The target is a PFL domain-containing protein from Streptomyces. Its binding site is made of helices and loops, and offers a mixture of hydrophobic side chains, charged groups and exposed backbone.

Target sequence: MNSRAAEGIPVDVETMRRTIDRALVLRSKPLVRTELEELEGLLRGHIEVILPDAVQRTERLWRGSREWYLDRSTLGTVANNVRLGLGDEPMGNYVHVTRLARDCGWLLSRHAERASS

The starting design is a minibinder of 94 residues: DEEEEEGLMNKKLQRVANRLSDLIAEIEDDPDADDDDIDDEIDEIVKLAKDLTEEEVAVIKRFLGKKRKLVAPSHPRLARFLKILLEKVSKIYA

Predicted structure:
């Protein structure tokens, strides 16, 4: 879904969703280095587009609330993970890419909720 | 010339990687995740790892060792569980 009508940040939801779906089906496919590299780059780019909005939203929550605490913790983890890259070990790379996909999906669902109407 | 593209990990190893990915995300995302549930998942992962070759188990051990060190500063609880899992997996071909 394109968030043009309700946006504070231009987000190509359809493209991001397709990238997420490509990464999530990796769990049932032969793992290929070049696909991991492509998906890592795309997912990092997507997260970098939506992460600032998610951080800003969390800063507007009631400080100390359960939602504030959990979101702050999750966003910190997302920010740390997106700075990592691929290494030379396939298992670590696979876990990294699937985590980026989960993070991107979580961010996108929150963006869609904010933009709903 | 027949060419089959084999993945970087076979299906059995990939099942373990899937469960590891899910477990790590659960612990990182939920500070209230129950220790008993985490221990149960660790036991399931060890059960799956027992069906792997020694080389495949070595892959898991290297991942766990590196991941534990990486997350220890920011997620010490996760690091402790990864250490526990590493110790149990290390006994499979001890």
């Amino acid at each position: 879904m394109n968030s043009r009508a309700a946006e504070g940040i231009p987000v190509d939801v359809e493209t991001m969703r397709r990238t997420i779906d490509r990464a999530l089906v990796l769990r049932s496919k032969p793992l290929v280095r070049t696909e991991l590299e492509e998906l890592e780059g795309l997912l990092r780019g997507h997260i970098e587009v939506i992460l600032p909005d998610a951080v800003q939203r969390t800063e507007r929550l009631w400080r100390g609330s359960r939602e504030w605490y959990l979101d702050r913790s999750t966003l910190g983890t997302v920010a740390n993970n997106v700075r990592l890259g691929l290494g030379d070990e396939p298992m670590g790379n696979y876990v990294h890419v699937t985590r980026l996909a989960r993070d991107c999906g979580w961010l996108l669902s929150r963006h869609a909720e904010r933009a709903s109407s | 010339d027949e060419e089959e593209e084999e993945g970087l990990m076979n299906k059995k190893l990939q099942r373990v990687a899937n469960r590891l990915s899910d477990l790590i995300a659960e612990i990182e995302d939920d500070p209230d995740a129950d220790d008993d549930d985490i221990d149960d998942e660790i036991d399931e992962i060890v059960k799956l790892a027992k069906d792997l070759t020694e080389e495949e188990v070595a892959v898991i051990k290297r991942f766990l060792g590196k991941k534990r060190k990486l997350v220890a500063p920011s997620h010490p609880r996760l690091a402790r569980f990864l250490k526990i899992l590493l110790e149990k997996v290390s006994k499979i071909y001890a």

All structures and binding outcomes here come from computation, with no laboratory measurement behind them. Each mutant carries one swap in the binder and is compared with the template, the best design so far, which at first is the starting design.

The swap L13Y is predicted to weaken binding. In helix 1 of the binder, L13 rests against the target's M91, and tyrosine keeps that contact. However, the binder's loop residue L8 loses its backbone hydrogen bond to target L31 and its packing against target R33 and P90. The larger ring may shift the binder enough to loosen this loop.

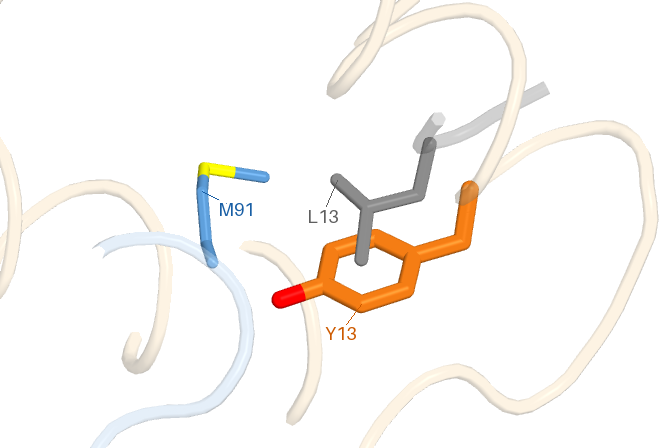
L13Y beside target M91, with the old side chain in gray, the new one in orange and target residues in blue. The close-ups each come from a single predicted structure, whose polar contacts are dashed; the discussion ignores those that don't recur across predictions.

A25T leaves predicted affinity about the same. Further along helix 1, alanine touches the target's R99, whereas threonine lies against target R102 and hydrogen-bonds to it. Trading one arginine partner for another appears to be an even exchange, and the template keeps alanine.

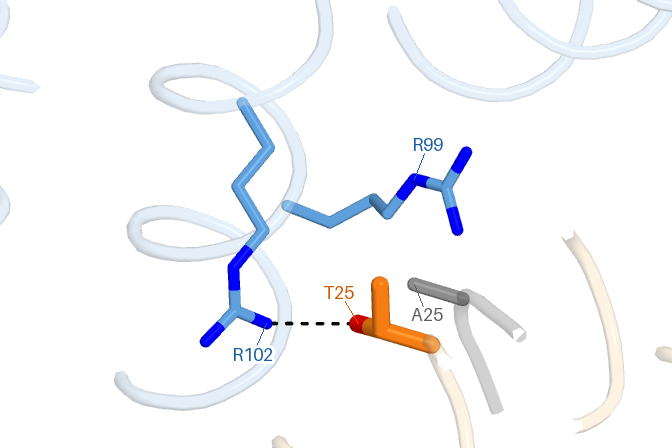
A25T with target residues R99 and R102.

With Q14G, predicted affinity decreases sharply. Q14 reaches from helix 1 to form hydrogen bonds with the target backbone at L26, R27 and K29. Glycine has no side chain to do this and makes no lasting contact. The binder's L8 and N18 also lose their hydrogen bonds to the target backbone, which suggests that the glutamine anchors this whole region.

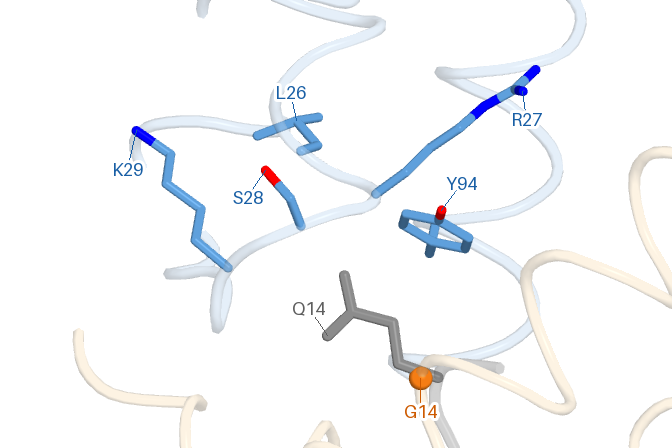
Q14G with target residues L26, R27, S28, K29 and Y94.

M9R is predicted to be very harmful. M9, in the loop before helix 1, lies against the target's M91 and Y94, but arginine finds no stable partner. The neighboring L8 loses its backbone bond to target L31, and binder S21 parts from target V95. A charged group is probably a poor match for this hydrophobic patch.

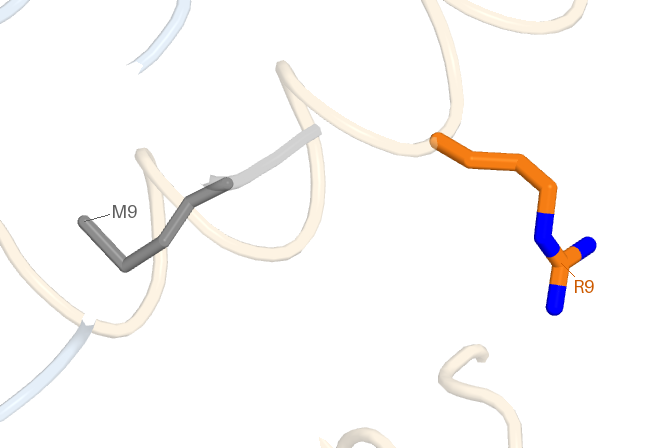
M9R, with the old binder laid onto the new pose and no target residue near enough to be drawn.

M9L is predicted to strengthen binding. Leucine keeps the contact with target M91, gives up Y94, and reaches the target's L31 and P90. Unlike arginine, it preserves the hydrophobic character of the position, and its branched shape may fit between these residues better than the linear methionine does. This mutant becomes the template.

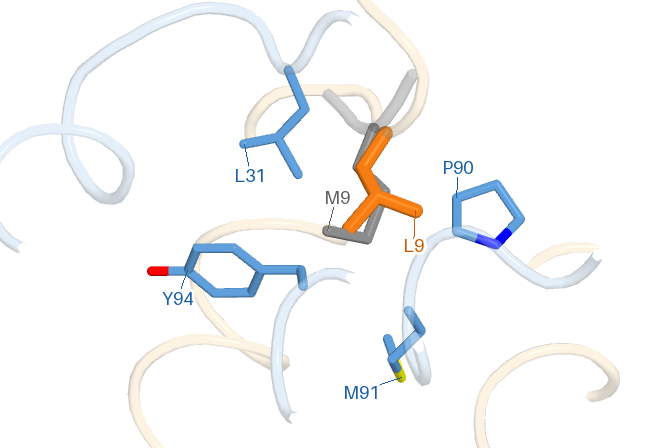
M9L with target residues L31, P90, M91 and Y94.

S21N, in helix 1, is predicted to be harmless. Serine touches target V95 and hydrogen-bonds to target T98; asparagine does both and adds packing against T98. Elsewhere, binder E28 gains a salt bridge to target R102, while binder D29 loses its bridge to R99 and binder N18 its packing against Y94. The changes seem to cancel, and serine stays.

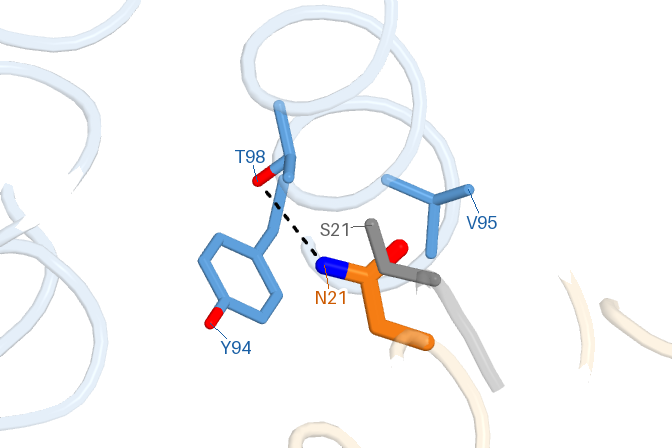
S21N with target residues Y94, V95 and T98.

Predicted affinity hardly moves with G7S. The binder's loop glycine only grazes the target's P30 and L31, while serine sits against P30 and hydrogen-bonds to the L31 backbone. Such a bond may do little more than replace one made with water. The swap is not carried forward.

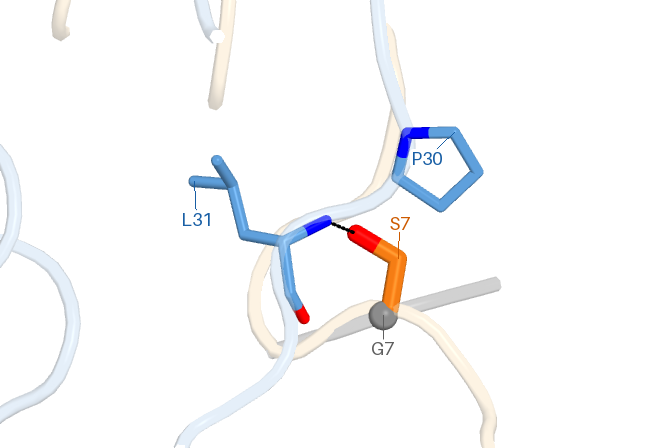
G7S with target residues P30 and L31.

L13F is predicted to be harmful. Phenylalanine still meets target M91, and binder L20 now joins it, but the binder's loop suffers: L8 separates from target V32 and R33, and L9 from target P90. Since tyrosine also disturbs this loop, the likely cause is aromatic bulk at position 13, with or without a hydroxyl group.

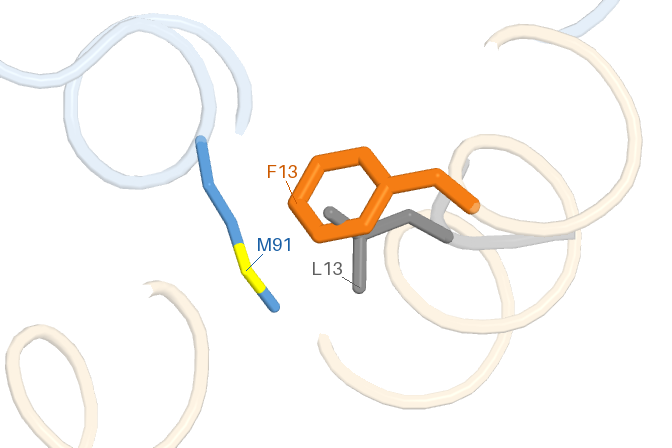
L13F with target residue M91.

A17L is predicted to weaken binding greatly. The methyl group of A17, on helix 1, nestles against the target's M91 and Y94. With leucine there, the binder cannot be placed reliably on the target, so its new contacts are unknown. A reasonable inference is that the helix approaches too closely here to leave room for a large side chain.

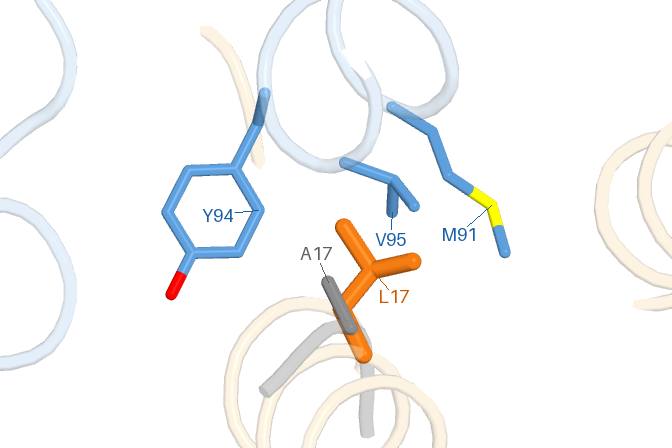
A17L with target residues M91, Y94 and V95.

The charge reversal E28R is predicted to be neutral. E28, in helix 1, forms a salt bridge with target R99. Arginine instead lies against target T77 and R99, bringing positive charges close together. The new packing may offset the repulsion, or the bridge may contribute little to begin with. The template retains glutamate.

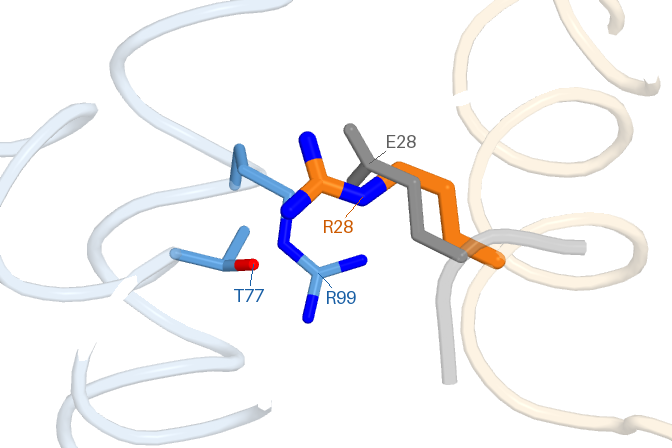
E28R with target residues T77 and R99.

With F63V, predicted affinity increases. In the binder's helix 3, phenylalanine covers the target's M91, G92 and V95, while the smaller valine contacts E89, M91 and G92. Binder L20 takes over the contact with V95, and binder E28 gains packing against target T77 and R99. Removing the ring may let helix 1 settle more closely onto the target. The template is now M9L + F63V.

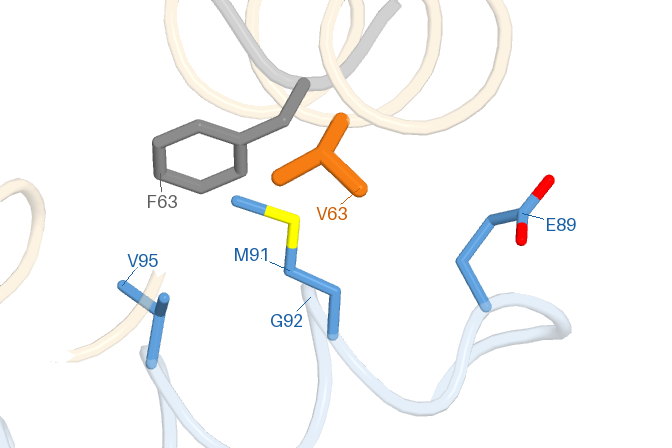
F63V with target residues E89, M91, G92 and V95.

L70Q makes little difference to predicted binding. L70, in helix 3, touches target L84 and makes a backbone hydrogen bond to target N80. Glutamine keeps only the L84 contact, and the binder's E28 and S74 lose some packing. The contacts do not explain why these losses cost so little. Leucine remains in the template.

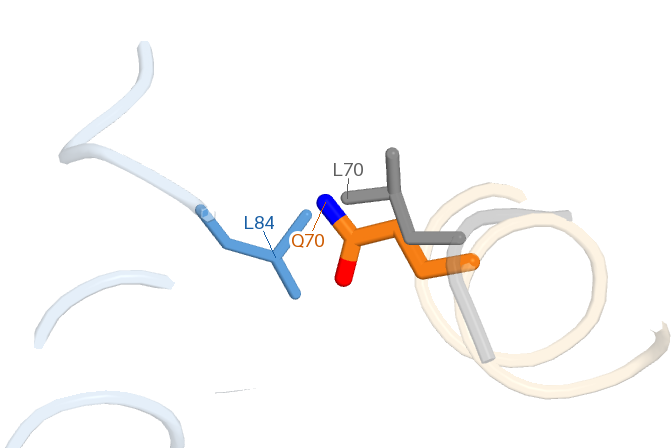
L70Q with target residue L84.

The neighboring swap V71N is predicted to be harmless. Valine only brushes target N80, whereas asparagine hydrogen-bonds to target R99. Binder I24 and K67 gain contacts with target R99 and G92 respectively, but binder D29 loses its salt bridge to R99 and binder L70 its bond to N80. Interactions appear to be redistributed without net benefit, and the template is unchanged.

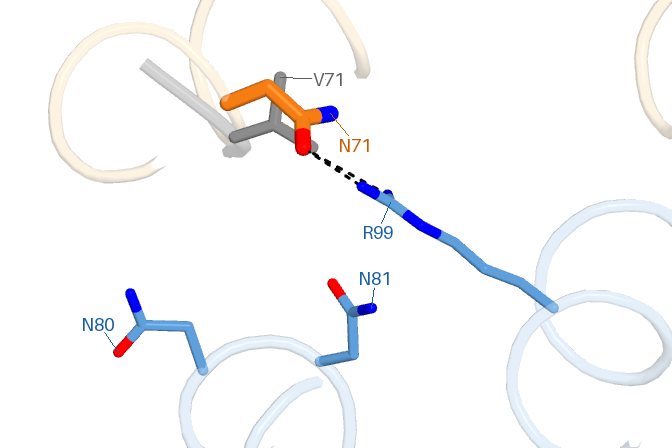
V71N with target residues N80, N81 and R99.

I60W brings a large decrease in predicted affinity. Both isoleucine and tryptophan contact target M91 from helix 3, but the surroundings rearrange. Binder V59 moves from target M91 to E89, and binder L20 and E28 lose their contacts with target V95 and T77, although binder S74 picks up T77. The bulky indole probably props apart surfaces that otherwise fit closely.

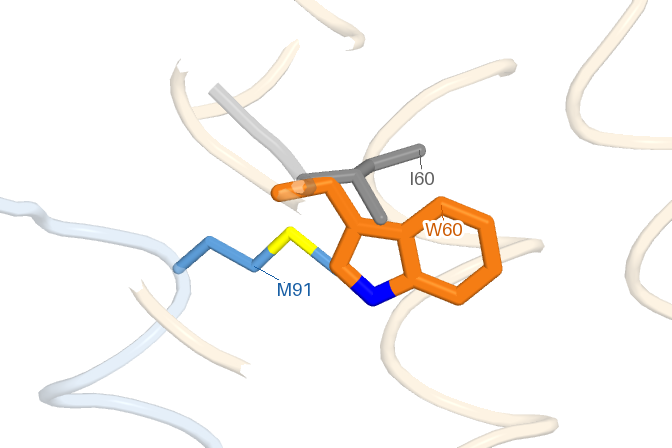
I60W with target residue M91.

The N18Y mutant is predicted to bind more weakly. From helix 1, asparagine lies against the target's R27 and Y94 and hydrogen-bonds to both, reaching R27 through its backbone. Tyrosine preserves the packing but neither bond, and more distant contacts also shift. The short amide seems to supply a bonding geometry that the long ring cannot reproduce.

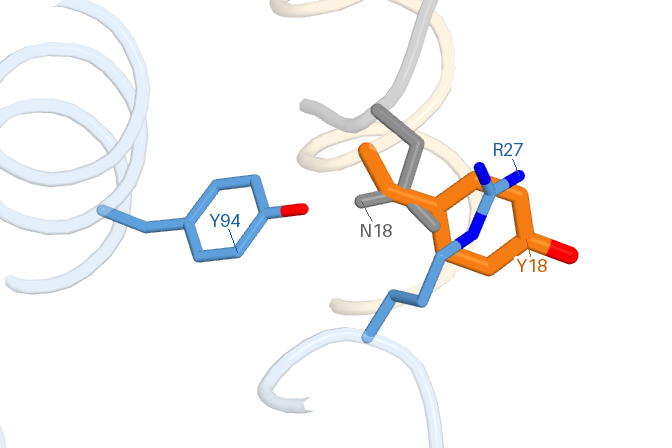
N18Y with target residues R27 and Y94.

For H75L, predicted affinity is essentially unchanged. The histidine, in a binder loop after helix 3, scarcely reaches target T77. Leucine makes fuller contact, while binder E28 loses its packing against target T77 and R99 but also escapes the nearby negative charge of target D103. These effects plausibly balance, and the swap is not kept.

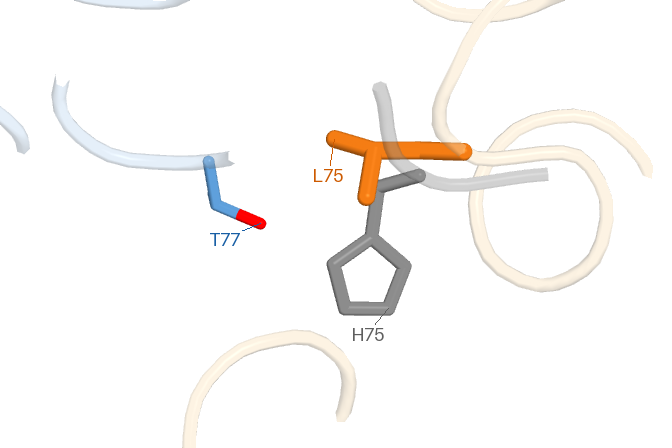
H75L with target residue T77.

The best design overall is M9L + F63V, which is predicted to bind more strongly than the starting design and has a confidently modelled interface.

Final sequence: DEEEEEGLLNKKLQRVANRLSDLIAEIEDDPDADDDDIDDEIDEIVKLAKDLTEEEVAVIKRVLGKKRKLVAPSHPRLARFLKILLEKVSKIYA

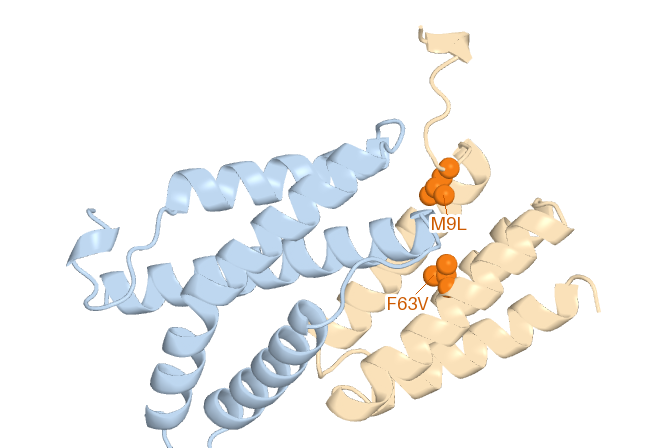
The whole final complex, with the target in pale blue, the binder in pale orange and the side chains changed by M9L + F63V as orange spheres.

For this target, the predictions favor small and medium hydrophobic side chains fitted around its M91: leucine at binder positions 9 and 13, alanine at 17, isoleucine at 60 and valine at 63. Beside this cluster they favor the amides of binder Q14 and N18, which between them hydrogen-bond to the target's backbone at L26, R27 and K29 and to its Y94. The binder's L8 loop is best left seated against target L31, V32 and R33, since it loosens in several mutants with lower predicted affinity.

Binder positions 7, 21, 25, 28, 70, 71 and 75 each tolerate the one alternative tried, and an added hydrogen bond among them brings no clear predicted gain. What the predictions argue against is placing a positive charge at 9, removing the hydrogen-bonding amide at 14 or 18, and crowding the hydrophobic cluster with leucine at 17 or an aromatic ring at 13, 60 or 63.